Mutating a minibinder against a DUF2237 domain-containing protein

The starting design is a minibinder of 89 residues, folded into four helices and modelled against a DUF2237 domain-containing protein.

Target sequence: MPFHPDPKINGLNVLGEPLASCCFSPITGYFRNGFCHTATTDLGQHTVCAEMTSEFLNFSQKVGNDLITPLPEHGFPGLQPGDFWCLCVTRWVEAYQNDMAPRVKLQACHQAVLAYVPLDLLMEYAV

Starting binder sequence: QSLRQLYNEAVRLFRAGDFEGALRTARKVLDRFLADTLRQFRFFPRAAREARRLYEELTRRAEEADRRGDEEGAKEAASEAIAFQLANQ

All structures and outcomes here are computed rather than measured, with each effect drawn from a comparison of modelled interfaces.

The binder's first helix and N-terminus lie along the target stretch from D66 to H74. Its fourth helix meets target L71 and H74, and its last residue, Q89, rests against target L67, F76 and W85. The second and third helices approach target L43 and R91, while the loop between them reaches target T90 and Y116. Each variant is built on and compared with the reference, the best design up to that point, which is initially the starting design.

Variant 1. The mutation is Q to R at position 89. The glutamine lies against target L67, F76 and W85 and has backbone hydrogen bonds with target H46 and N65. The variant is a much poorer predicted binder and is dropped. Its placement on the target is uncertain, so new contacts cannot be read. A longer, charged side chain may fit badly where a neutral amide sits among hydrophobic groups.

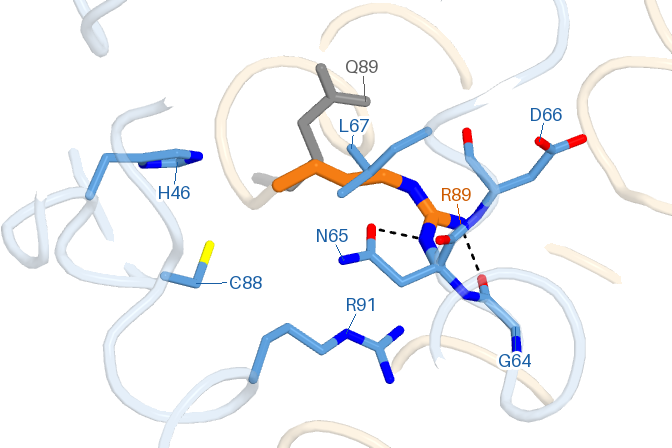
Q to R at binder position 89, with the old side chain in gray, the new one in orange and target residues, including H46, N65 and L67, in blue. Dashes in these pictures mark polar contacts in a single prediction; the text follows the consensus of the predictions, so the two can differ.

Variant 2. A changes to Q at position 87, in the fourth helix, where the alanine's backbone hydrogen-bonds to target H46. Predicted binding is essentially unchanged, and the reference stays. The glutamine leans on target Y30 and bonds to its backbone, replacing the link to H46. Elsewhere, binder D36 gains contact with target G64, while binder R46 loses a hydrogen bond to target T40. These gains and losses may simply cancel.

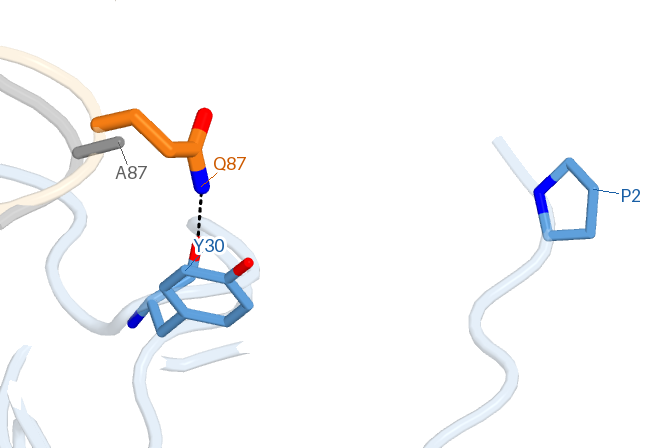
A to Q at binder position 87, with target P2 and Y30.

Variant 3. Two mutations come together, S to Y at position 2 and V to Y at position 11. The serine touches and hydrogen-bonds to target D66, and the valine rests on target E73. The pair comes out far behind in the prediction and is discarded. No reliable arrangement of the complex emerges. Both mutations replace a small side chain with a large ring, so crowding is plausible, but neither can be singled out.

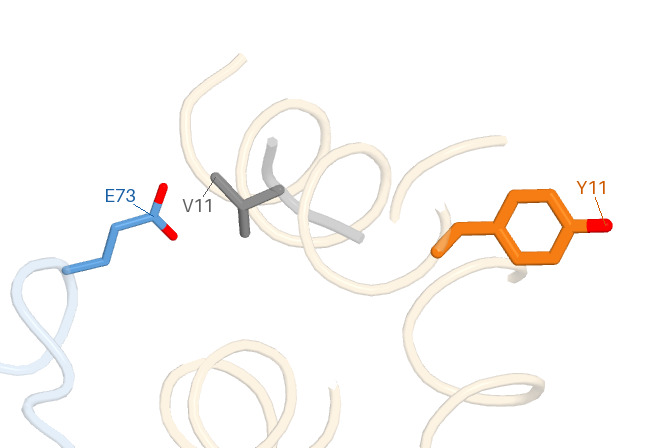
V to Y at binder position 11 beside target E73, with the variant overlaid on the reference pose.

Variant 4. This variant combines E to A at position 50 with L to M at position 86. The glutamate, in the third helix, touches target L43, and the leucine, in the fourth, sits against target L71, H74 and F76. The predicted effect is strongly negative, so neither is kept. The docking is too uncertain to interpret. Alanine may leave L43 less covered, or flexible methionine may fill the leucine's place less well.

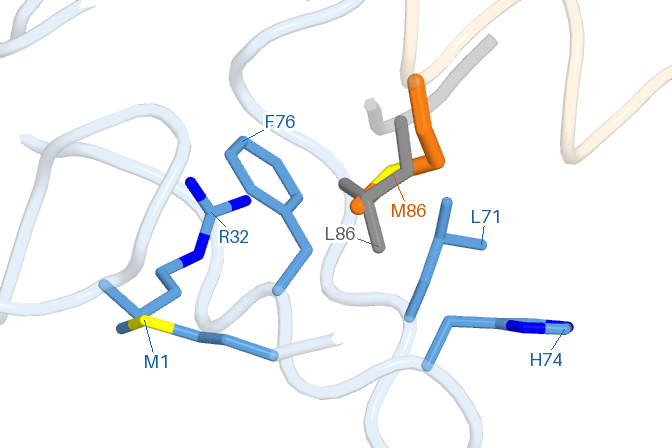
L to M at binder position 86, with target residues including L71, H74 and F76.

Variant 5. The mutations are Y to V at position 7 and R to D at position 42. The tyrosine hydrogen-bonds to target E73 and lies against target H74, whereas the arginine only grazes target Q97. Predicted binding is much weaker, and the reference holds. The model cannot place this binder with confidence. Valine lacks the ring and hydroxyl behind the tyrosine's contacts, although the charge reversal at position 42 could matter too.

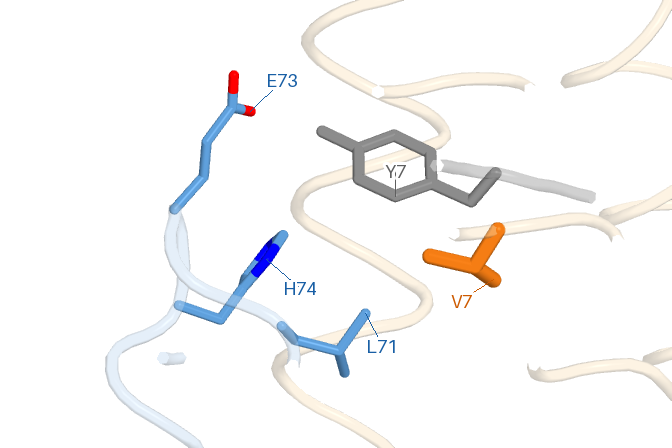
Y to V at binder position 7, overlaid on the reference pose, with target L71, E73 and H74.

Variant 6. F becomes R at position 41, in the second helix, where the phenylalanine covers target L43 and G44. The mutation is predicted to be very harmful and is left behind. No dependable binding mode is found. The likely reason is that a leucine and a glycine offer a surface suited to a flat, nonpolar ring, with little to compensate a positive charge.

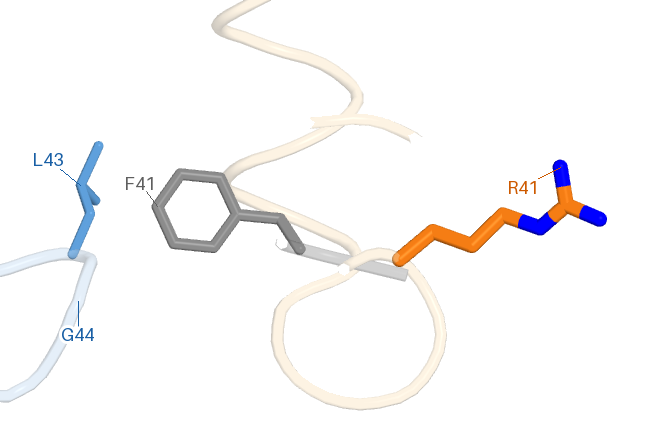
F to R at binder position 41, overlaid on the reference pose, with target L43 and G44.

Variant 7. The mutation is V to F at position 11, where the valine touches target E73 from the first helix. This is a poorer predicted binder, and it is not kept. Its position on the target is unclear. Together with the tyrosine in variant 3, it suggests that an aromatic ring is too bulky beside E73, which also engages binder Y7, R15 and K75.

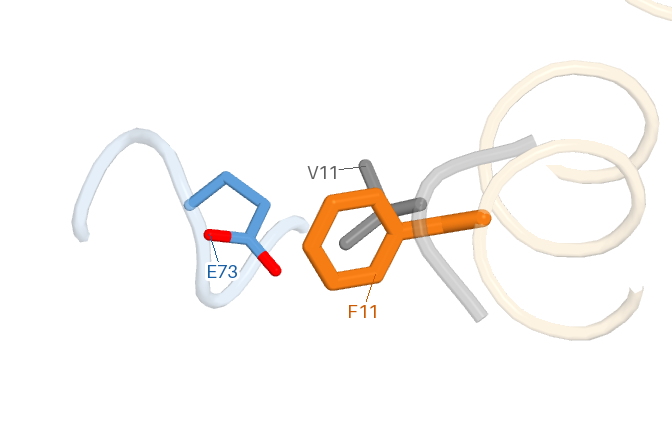
V to F at binder position 11, with target E73.

Variant 8. A is replaced by L at position 83, a fourth-helix site that only brushes target H74. The variant falls far behind in the prediction, leaving the reference in place. The complex is not resolved well enough to give contacts. Since binder I82 and L86 already lie against H74, a larger side chain here may hold the helix away from the target.

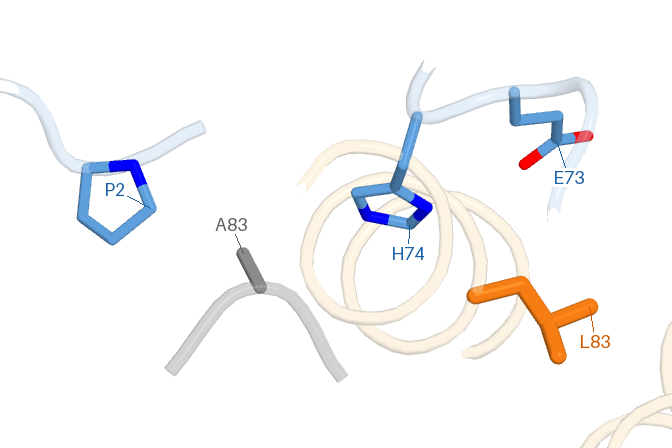
A to L at binder position 83, overlaid on the reference pose, with target P2, E73 and H74.

Variant 9. S changes to I at position 2, where the serine hydrogen-bonds to target D66 just ahead of the first helix. Predicted binding is far weaker, and the mutation is dropped. The modelled orientation is unreliable. Isoleucine has no hydroxyl to offer the aspartate and is bulkier than serine. The tyrosine in variant 3 has a hydroxyl, but holds it much farther from the backbone.

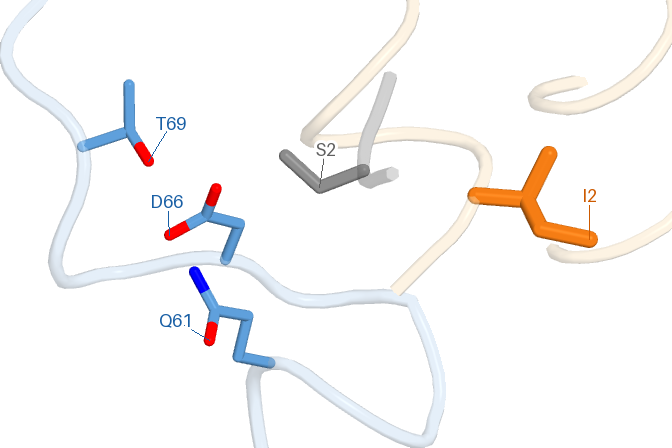
S to I at binder position 2, overlaid on the reference pose, with target Q61, D66 and T69.

Variant 10. The mutations are S to T at position 2 and A to L at position 10. The serine bonds to target D66, and the alanine, in the first helix, has no consistent target contact. The predicted effect is positive, and this variant becomes the reference. Threonine keeps the hydrogen bond and also touches target Q61, while binder R4 gains contact with target F76 and binder D36 with target G64. A hydroxyl close to the backbone seems to suit position 2. L10 has no regular contact with the target but could act through the binder's fold, so the credit cannot be divided.

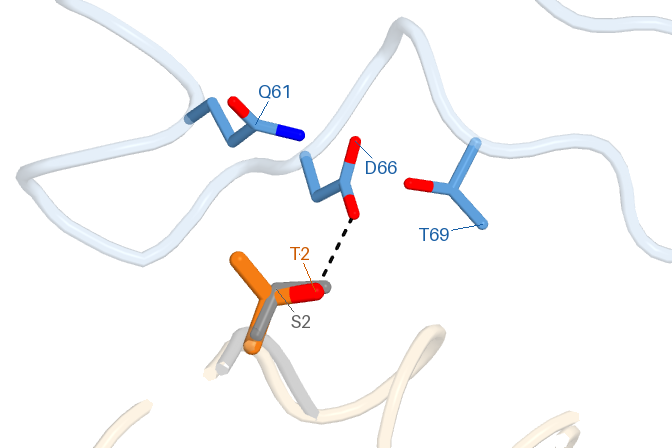
S to T at binder position 2, with target Q61, D66 and T69.

Variant 11. R changes to Y at position 4, and A to R at position 87. The arginine at position 4 lies across target D66, T69, L71 and F76 and hydrogen-bonds to the D66 backbone. In this reference, the alanine only skims target Y30 and H46. The variant is a much better predicted binder, and both mutations are carried forward. Y4 covers the same four residues without the hydrogen bond, and its ring may suit the nonpolar L71 and F76 better. R87 lies against Y30 and hydrogen-bonds to it, and binder N88 gains a backbone bond with H46. Glutamine also reached Y30 in variant 2 without a predicted gain, so reach alone may be insufficient. Either mutation, or both, could be responsible.

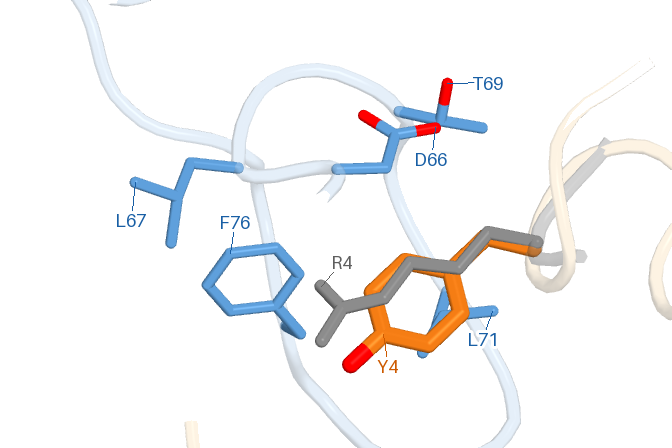
R to Y at binder position 4, with target D66, L67, T69, L71 and F76.

Variant 12. The mutation is R to H at position 39, in the second helix. In the reference, this arginine touches target V63 and forms a salt bridge with target E94, but sits near the like charge of target R91. The change is predicted to be helpful and enters the reference. Histidine hydrogen-bonds to E94 and, being mostly neutral, probably eases the repulsion from R91. Elsewhere, binder S79 gains a backbone hydrogen bond with target H74, and binder Q40 loses one with target T90.

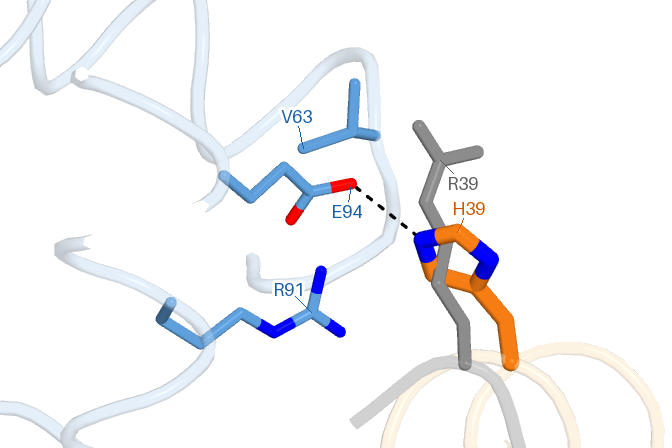
R to H at binder position 39, with target V63, R91 and E94.

Variant 13. This variant pairs Q to T at position 5 with N to F at position 88. The glutamine touches target T69, and the asparagine's backbone hydrogen-bonds to target H46. It comes out far behind in the prediction, and both mutations are discarded. The model gives no trustworthy placement. Phenylalanine may crowd the backbone near H46, or the shorter, branched threonine may lose T69 and unsettle the first helix.

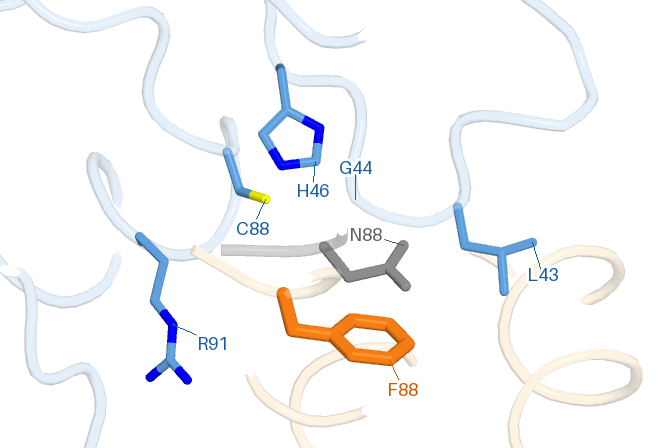
N to F at binder position 88, with target residues including L43, G44 and H46.

Variant 14. The mutations are R to P at position 87 and Q to M at position 89. The arginine rests on target Y30. The glutamine now hydrogen-bonds to target R32, has a backbone bond with target N65, and touches target L67 and F76. Predicted binding is much weaker, so the reference is retained. How this variant sits is uncertain. Proline may distort the end of the fourth helix, and methionine lacks glutamine's hydrogen-bonding amide. Either could account for the result.

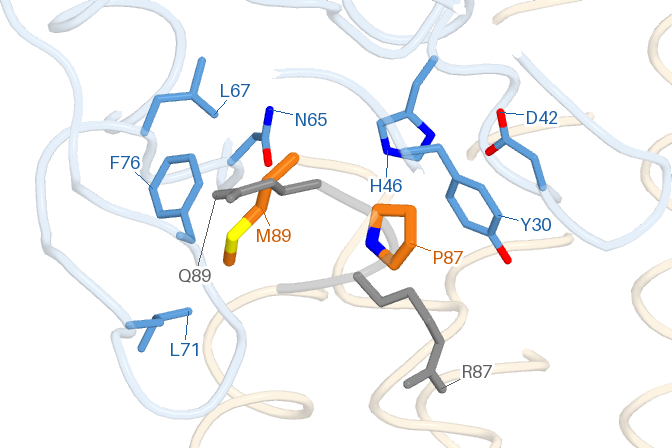
R to P at binder position 87 and Q to M at position 89, with target residues including Y30, N65, L67 and F76.

Variant 15. R becomes Q at position 61, a third-helix site with no lasting target contact. The mutation is predicted to be harmless but brings no clear gain, and it is not adopted. Glutamine likewise stays clear of the target, which probably explains the indifference. Binder F44 loses its contact with target Y116, with little apparent consequence.

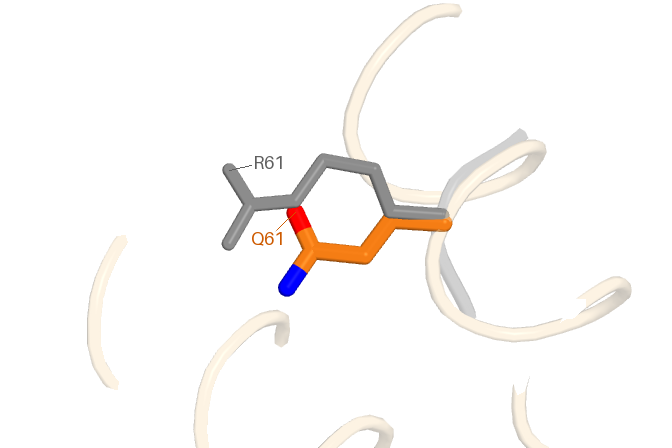
R to Q at binder position 61, with no target residue near enough to be drawn.

Variant 16. The mutation is F to Y at position 44, in the loop after the second helix, where the ring lies against target T90 and Y116. Predicted binding is stronger, and the variant becomes the reference. Tyrosine keeps both contacts and adds a hydrogen bond to Y116, while binder R87 gains a backbone bond with target H46. The likely benefit is a polar link added without giving up the ring's fit.

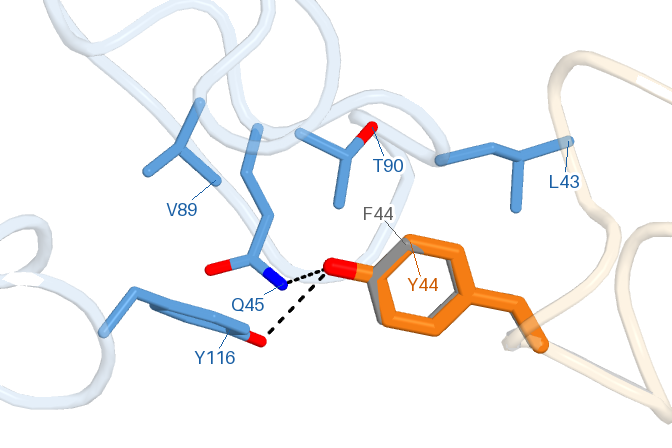
F to Y at binder position 44, with target residues including T90 and Y116.

Variant 16 is the best design overall, a much better predicted binder than the start, with a confidently modelled interface. It carries S to T at position 2, R to Y at 4, A to L at 10, R to H at 39, F to Y at 44 and A to R at 87.

Final binder sequence: QTLYQLYNELVRLFRAGDFEGALRTARKVLDRFLADTLHQFRFYPRAAREARRLYEELTRRAEEADRRGDEEGAKEAASEAIAFQLRNQ

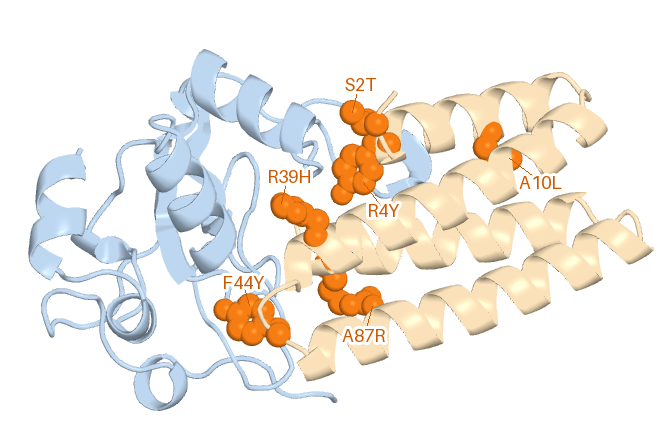
The final complex, with the target in pale blue, the binder in pale orange and the side chains that differ from the start as orange spheres.

Against this target, the predictions favor nonpolar cover for two patches. Binder Y4, I82, L86 and Q89 share the patch around target L71 and F76, while binder F41, A47 and F84 surround target L43. They also favor well-placed polar groups, with a short hydroxyl side chain at binder position 2 for target D66, histidine at 39 for target E94, and tyrosine at 44 for target Y116. In the final model, binder Y7, R15 and K75 engage target E73, binder R87 rests on target Y30, and binder Q89 bonds to target R32. Support for the residues at binder positions 2, 4, 10 and 87 comes from paired mutations, so their individual gains are unknown.

The predictions argue against added bulk at binder positions 11 and 83, isoleucine at 2, and arginine at 41 or 89. They also suggest keeping positive charge away from target R91. Replacing binder Y7 or L86, or putting proline at 87 or phenylalanine at 88, calls for caution, although each was tried only alongside another mutation.